Designing a minibinder against an SRPBCC domain protein

The target was an SRPBCC domain-containing protein from Gammaproteobacteria, with this sequence: MLKRYLVDEVTDTRASRKQAFKLFADAENWSSWCSVVRHARLLNGGWRPGALLLFVADLPRLPPAPVVVKVLEYKENERITWGLQLPFARVIHRFTFIDDEQGGCRVHQEEWSEGLMTLLTWPAGKLIHRFDTRFAAEYAAMF

Its site lay mostly on strands. Target R38, H39 and R41 formed a polar, basic patch, L52, L54 and V56 offered hydrophobic surface, and the stretches from P64 to K70 and G83 to P87 exposed backbone for hydrogen bonding.

The binder began as this 77-residue helical design: SEDDEDEDELVEEMEEVAEELMELKKKGKLSVGKVLKEAAKLFDKVVKKVKNGKAVKKLIRWVIMFFVQVIMNLVLN

Folding the sequences together gives this model.
Amino acid sequence: MLKRYLVDEVTDTRASRKQAFKLFADAENWSSWCSVVRHARLLNGGWRPGALLLFVADLPRLPPAPVVVKVLEYKENERITWGLQLPFARVIHRFTFIDDEQGGCRVHQEEWSEGLMTLLTWPAGKLIHRFDTRFAAEYAAMF
Amino acid sequence: SEDDEDEDELVEEMEEVAEELMELKKKGKLSVGKVLKEAAKLFDKVVKKVKNGKAVKKLIRWVIMFFVQVIMNLVLN
């Protein structure tokens, strides 16, 4: 399966893994601290495989746009993964929460595309990277 | 502003529709036809309730994007 990484970044926080995960998992609160998210809500009762996450992306100089993704994996205090299915490709976004040796949490953010049409995601790659980088920076600033 | 209020209202409607469609999927009753029926209702609501012509075009685009993503994530995947 063709795989193209769009984002592979680590963000250090001083928060414990549980605290870092708790803030992240409160998707309805993302818009209160993240300038590139105008709205976010996890639908139908919570994080579980198959649930939908709706958010409105709001990057500078671009019109805001709704994004609907499907939760693929949820491991409390450890990992959240969601994806968007496209024709002959999918885009996967994963956050992994890792204890550091000082009582803090390292958050590994990955986003990649898979499938035969992976190269068609190239035009969006810079936009995705900009969104993800700003999200991660503003998230870390909450601690 | 009036545009932000229209956006917020549409997002609330989208959330309600998505929750209903997920419930139909859970019951084994979801189909592309049912998704398209809900899309027609939201299109009609935007055309009838939103007064600004530029806002109508933007929000129609949002409805299209939303339902394409729902079809891809719930029906086809």

Its first helix faced the basic patch, while its third lay along the hydrophobic surface and exposed backbone. All structures and binding outcomes here were computed, not measured. Each candidate was compared with the best design so far, called the parent sequence, and its swaps were kept only if it did better.

The first candidate, A18F with F66G, was flagged as probably far looser than the parent sequence. Binder A18 in helix 1 had grazed target L43 and L52, while F66 in helix 3 had rested against target L54 and V68. No reliable bound arrangement emerged. Glycine may have emptied a hydrophobic contact and weakened the helix, or the new ring may have crowded position 18.

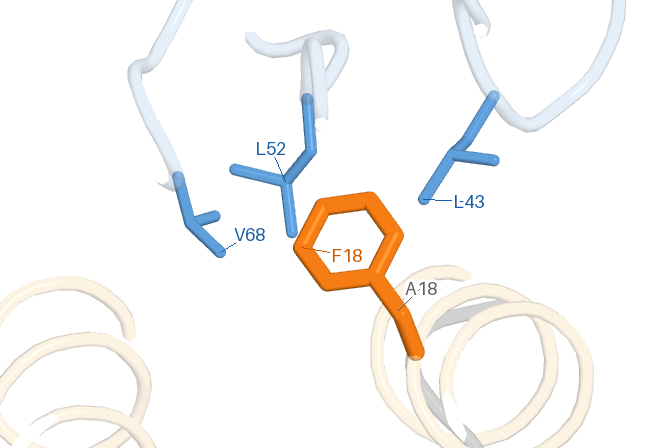
A18F is laid onto the earlier pose near target L43, L52 and V68, with the old side chain gray, the new one orange and target residues blue. In every panel, a dashed line is a polar contact in that particular model; the text goes by what most predictions agree on, which may be fewer bonds.

With V68I and L76F, both in helix 3, predicted affinity rose above that of the parent sequence. Binder position 68 made no lasting target contact before or after, and F76 only brushed target Q85. Elsewhere, binder D4 and D8 gained salt bridges to target R38, while W62 lost target V56. The local contacts did not explain the gain, but both swaps were carried forward.

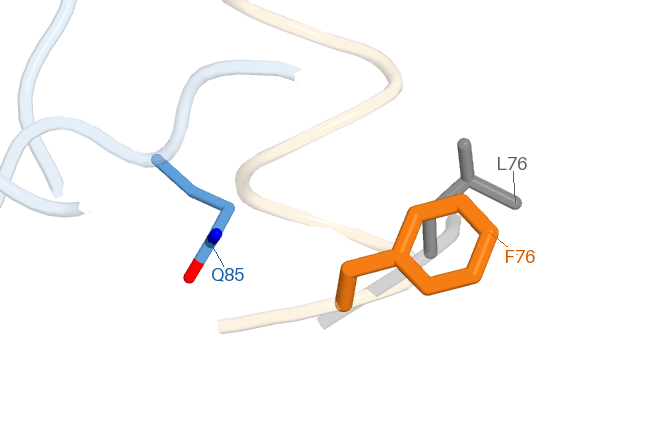
L76F is shown beside target Q85.

After D4V and L74F, the modelled interface was less stable. Binder D4, early in helix 1, had formed a salt bridge and a backbone hydrogen bond with target R38, which the uncharged valine scarcely reached. In helix 3, L74 had leaned on target L52, but phenylalanine found no steady partner. Either loss could have mattered.

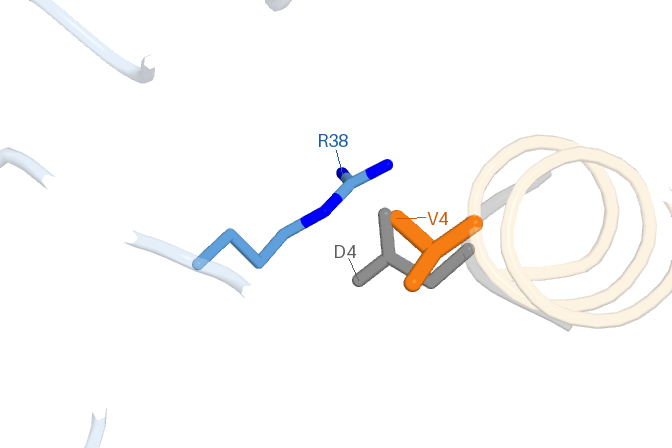
D4V is shown beside target R38.

When W62L and M72T were applied, binding was predicted to drop sharply. In helix 3, binder W62 had covered target P64 and P66 and hydrogen-bonded to the P64 backbone, while M72 had lain against target Q85, L86 and P87. The candidate could not be placed with confidence. Leucine lacks tryptophan's broad ring and hydrogen-bond donor, and threonine lacks methionine's reach, so both were suspects.

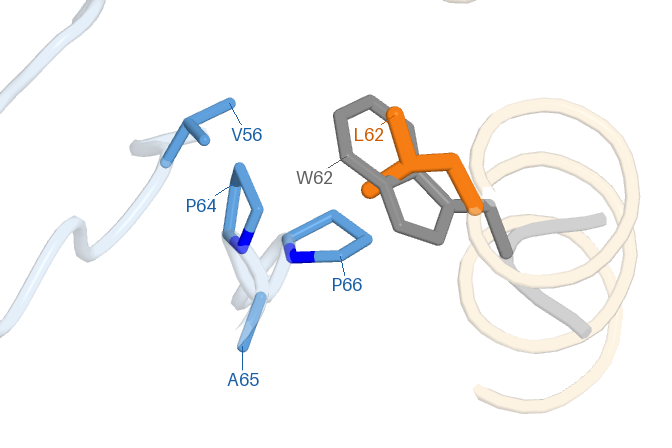
W62L is shown with target V56, P64, A65 and P66.

The pairing of Q69L and M72Y came out as probably much looser, with no dependable pose. Binder Q69 in helix 3 had hydrogen-bonded to the backbone of target P66 and V68, which a leucine side chain cannot do. Tyrosine may also have fitted poorly where flexible M72 had met target Q85 through P87.

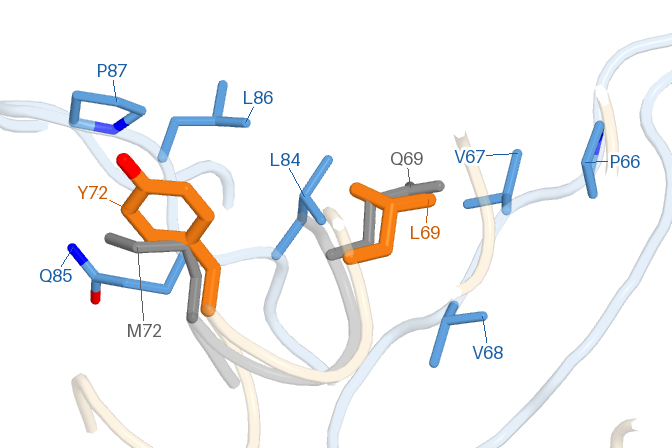
Q69L and M72Y are shown with target P66 through V68 and L84 through P87.

The expected affinity of the E23N and M72L candidate stayed about level, so the parent sequence stood. Binder position 23 in helix 1 gave up only a glancing contact with target N44. Leucine at 72 kept target Q85 and P87 while losing L86, suggesting that another medium-sized hydrophobic side chain could serve there.

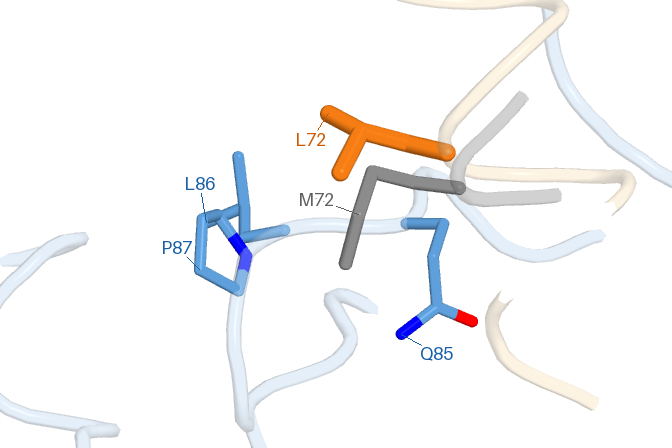
M72L is shown with target Q85, L86 and P87.

The interface after E23T and L74V was predicted to be less stable. Binder position 23 again lost its faint contact with target N44, while valine at 74 still reached target L52. Elsewhere, binder D8 lost its salt bridge to target R38, and binder K25 approached the like charge of target K70. Those shifts, or valine's poorer fit to a helix, may have contributed.

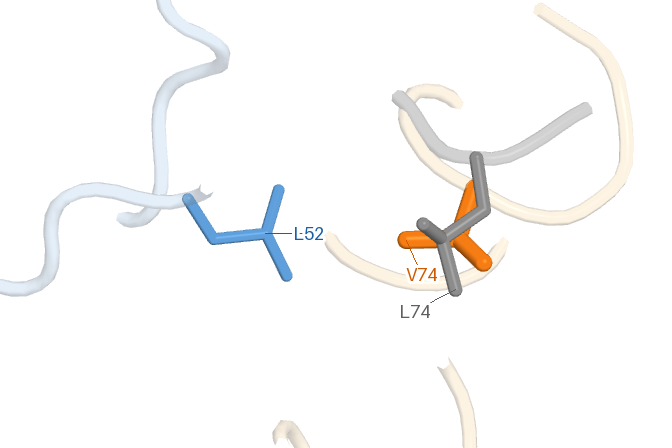
L74V is shown beside target L52.

With A18S and F66L applied, computed binding fell steeply, and no trustworthy pose remained. Serine put a polar group where binder A18 had skimmed target L43 and L52, and leucine replaced the ring that had met target L54 and V68. Position 66 may need an aromatic side chain, but both of its swaps came with a change at 18.

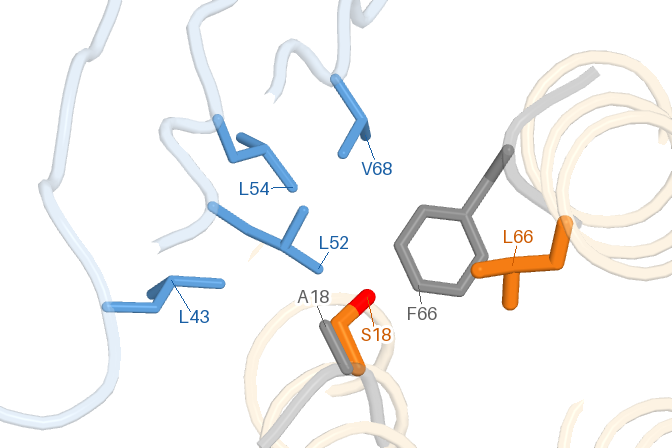
F66L and A18S are laid onto the earlier pose near target L43, L52, L54 and V68.

The E19K and W62Y candidate was predicted to bind far more loosely. Binder E19 in helix 1 had formed a salt bridge with target R41, whereas lysine merely lay against target L43, bringing positive charge toward a basic patch. Tyrosine at 62 kept both target prolines and added target V56, but lost the backbone hydrogen bond. Packing alone apparently did not make up for the polar losses.

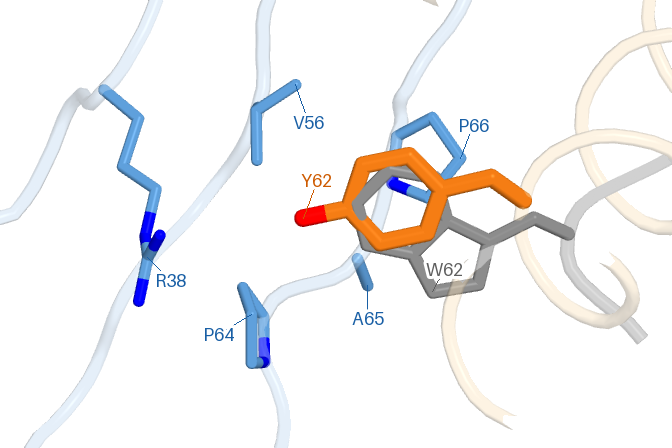
W62Y is shown with target R38, V56 and P64 through P66.

For A18S with N77H, modelled affinity sank far below that of the parent sequence. Binder S18 gained hydrogen bonds with target L43 and N44. However, the binder's terminal N77 had hydrogen-bonded with target K70 and the G83 backbone, and histidine only grazed target K70 and Q85. Binder D4 and D8 also lost their salt bridges to target R38, so the losses seemed to outweigh the new bonds.

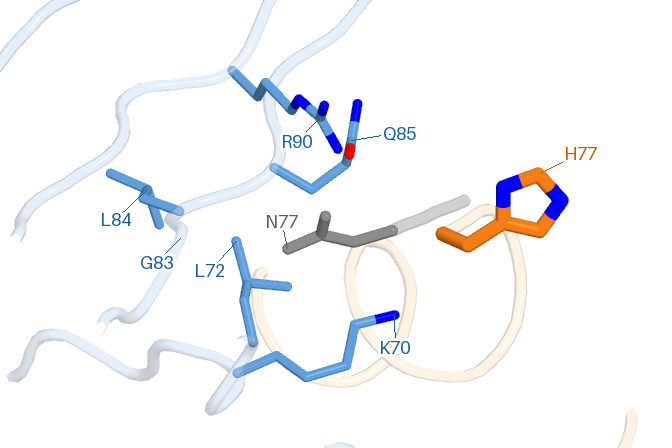
N77H is shown with target residues including K70, G83 and Q85.

After N73L and N77D, the computed interface was about as stable as before, and neither swap was kept. Binder N73 in helix 3 had hydrogen-bonded to the backbone of target V68 and Q85. Leucine instead nestled against target V68, V69, K70 and Q85, perhaps compensating through packing. Binder D77 retained only a slight touch on target K70, so the terminal hydrogen bonds looked dispensable here.

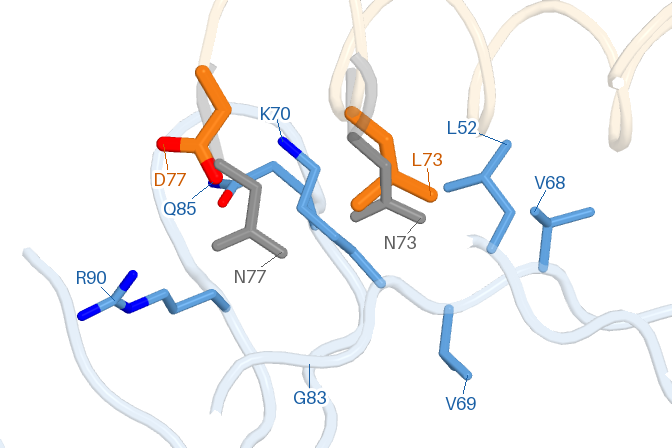
N73L and N77D are shown with target residues including V68, V69, K70 and Q85.

When E2Q and A55Q were applied, binding was predicted to go up. Neither binder position, in helices 1 and 3 respectively, had a steady target contact before or after, and binder Q69 lost its packing against target V68. The contacts left the improvement unexplained. Both swaps joined V68I and L76F in the parent sequence.

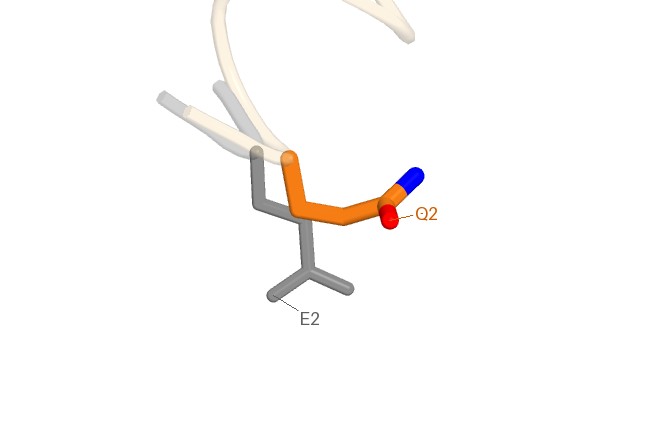
E2Q is shown with no target residue close enough to draw.

E19K with V35T was flagged as probably far looser than this new parent sequence. Binder position 19 touched target L43 either way, and position 35 in helix 2 had no lasting target contact, although binder F66 lost target L54. The charge reversal had now accompanied two large setbacks, suggesting repulsion near target R41, but threonine might also have disturbed the binder's fold.

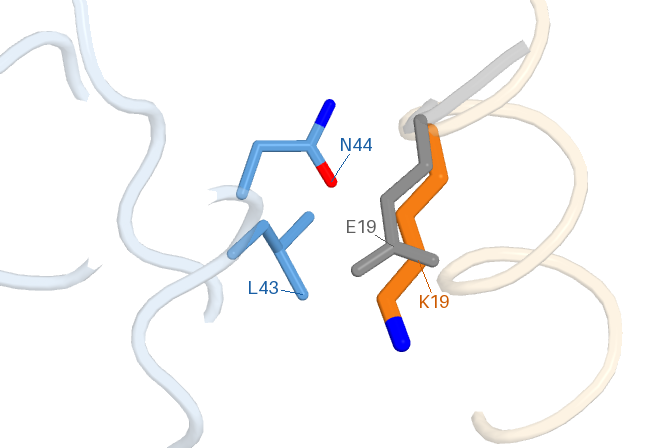
E19K is shown with target L43 and N44.

The predicted affinity of the M22Q and N73T candidate fell a long way. Binder M22 in helix 1 had packed against target N44, A51 and L52. Glutamine kept L52 and hydrogen-bonded to target N44 and the G50 backbone, perhaps a poor trade for hydrophobic cover. Threonine at 73 still touched target K70 but lost the bonds to the target V68 and Q85 backbone.

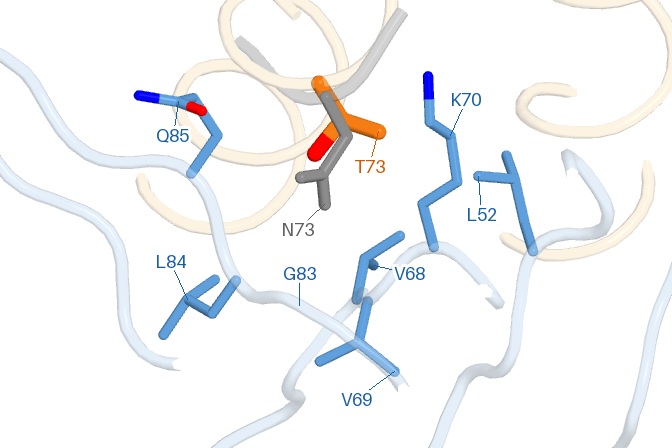
N73T is shown with target residues including V68, K70 and Q85.

With V11I and E20K, the modelled interface was about as stable as before, leaving the parent sequence unchanged. In helix 1, isoleucine kept valine's contact with target H39 and also reached target V56, while position 20 made no steady contact with either charge. The extra packing brought no evident benefit.

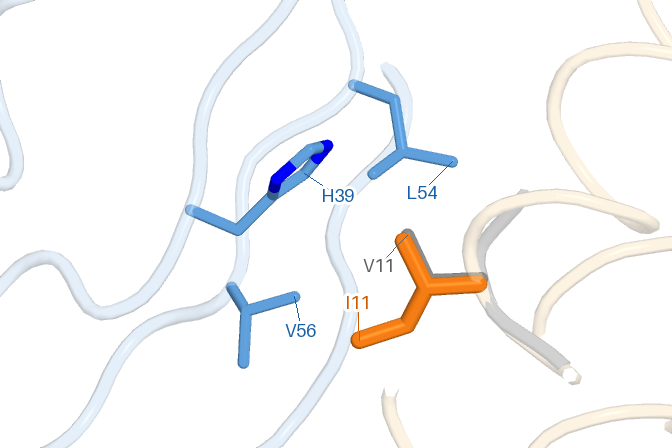
V11I is shown with target H39, L54 and V56.

When V11I was applied with N73T, binding was expected to go down. Binder I11 again reached target H39 and V56, and T73 again kept only target K70. Since V11I had just been tolerated, threonine was the likelier cause. It supplied neither asparagine's hydrogen bonds nor leucine's broader packing.

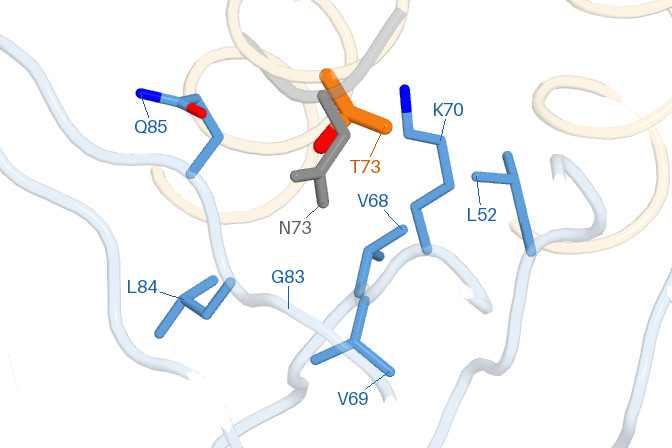
N73T is shown near target V68 through K70 and G83 through Q85.

The best design overall carried E2Q, A55Q, V68I and L76F. It had a confidently modelled interface and was predicted to bind far better than the start, although none of these swaps made substantial target contact. Its sequence was: SQDDEDEDELVEEMEEVAEELMELKKKGKLSVGKVLKEAAKLFDKVVKKVKNGKQVKKLIRWVIMFFIQVIMNLVFN

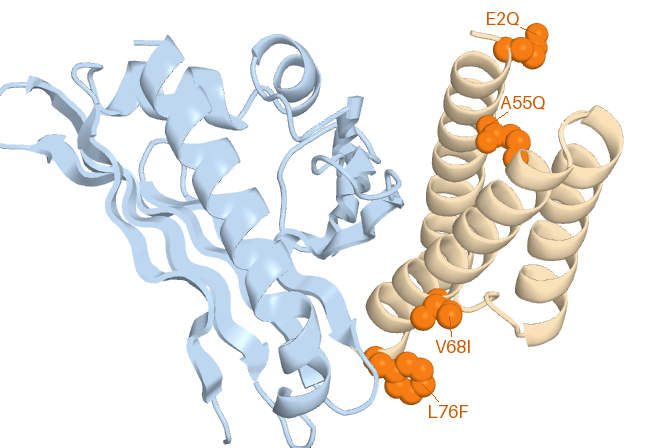
The whole final complex is shown with the target pale blue, the binder pale orange and side chains that differ from the start as orange spheres.

The predictions favored an acidic first helix, with binder D4, E7 and D8 facing target R38 and E15 facing target H39 and R41. They also favored alanine at 18, glutamate rather than lysine at 19, and hydrophobic methionine at 22. On the binder's third helix, they favored aromatic W62 and F66, an amide at 69 to bond with the target backbone, methionine or leucine at 72, asparagine or leucine at 73, and leucine at 74. Because swaps came in pairs, these preferences remained inferences. The changes to avoid appeared to be removing acids that faced the basic patch, shrinking the aromatic anchors, and giving up hydrogen bonds from the third helix without gaining broad packing in return.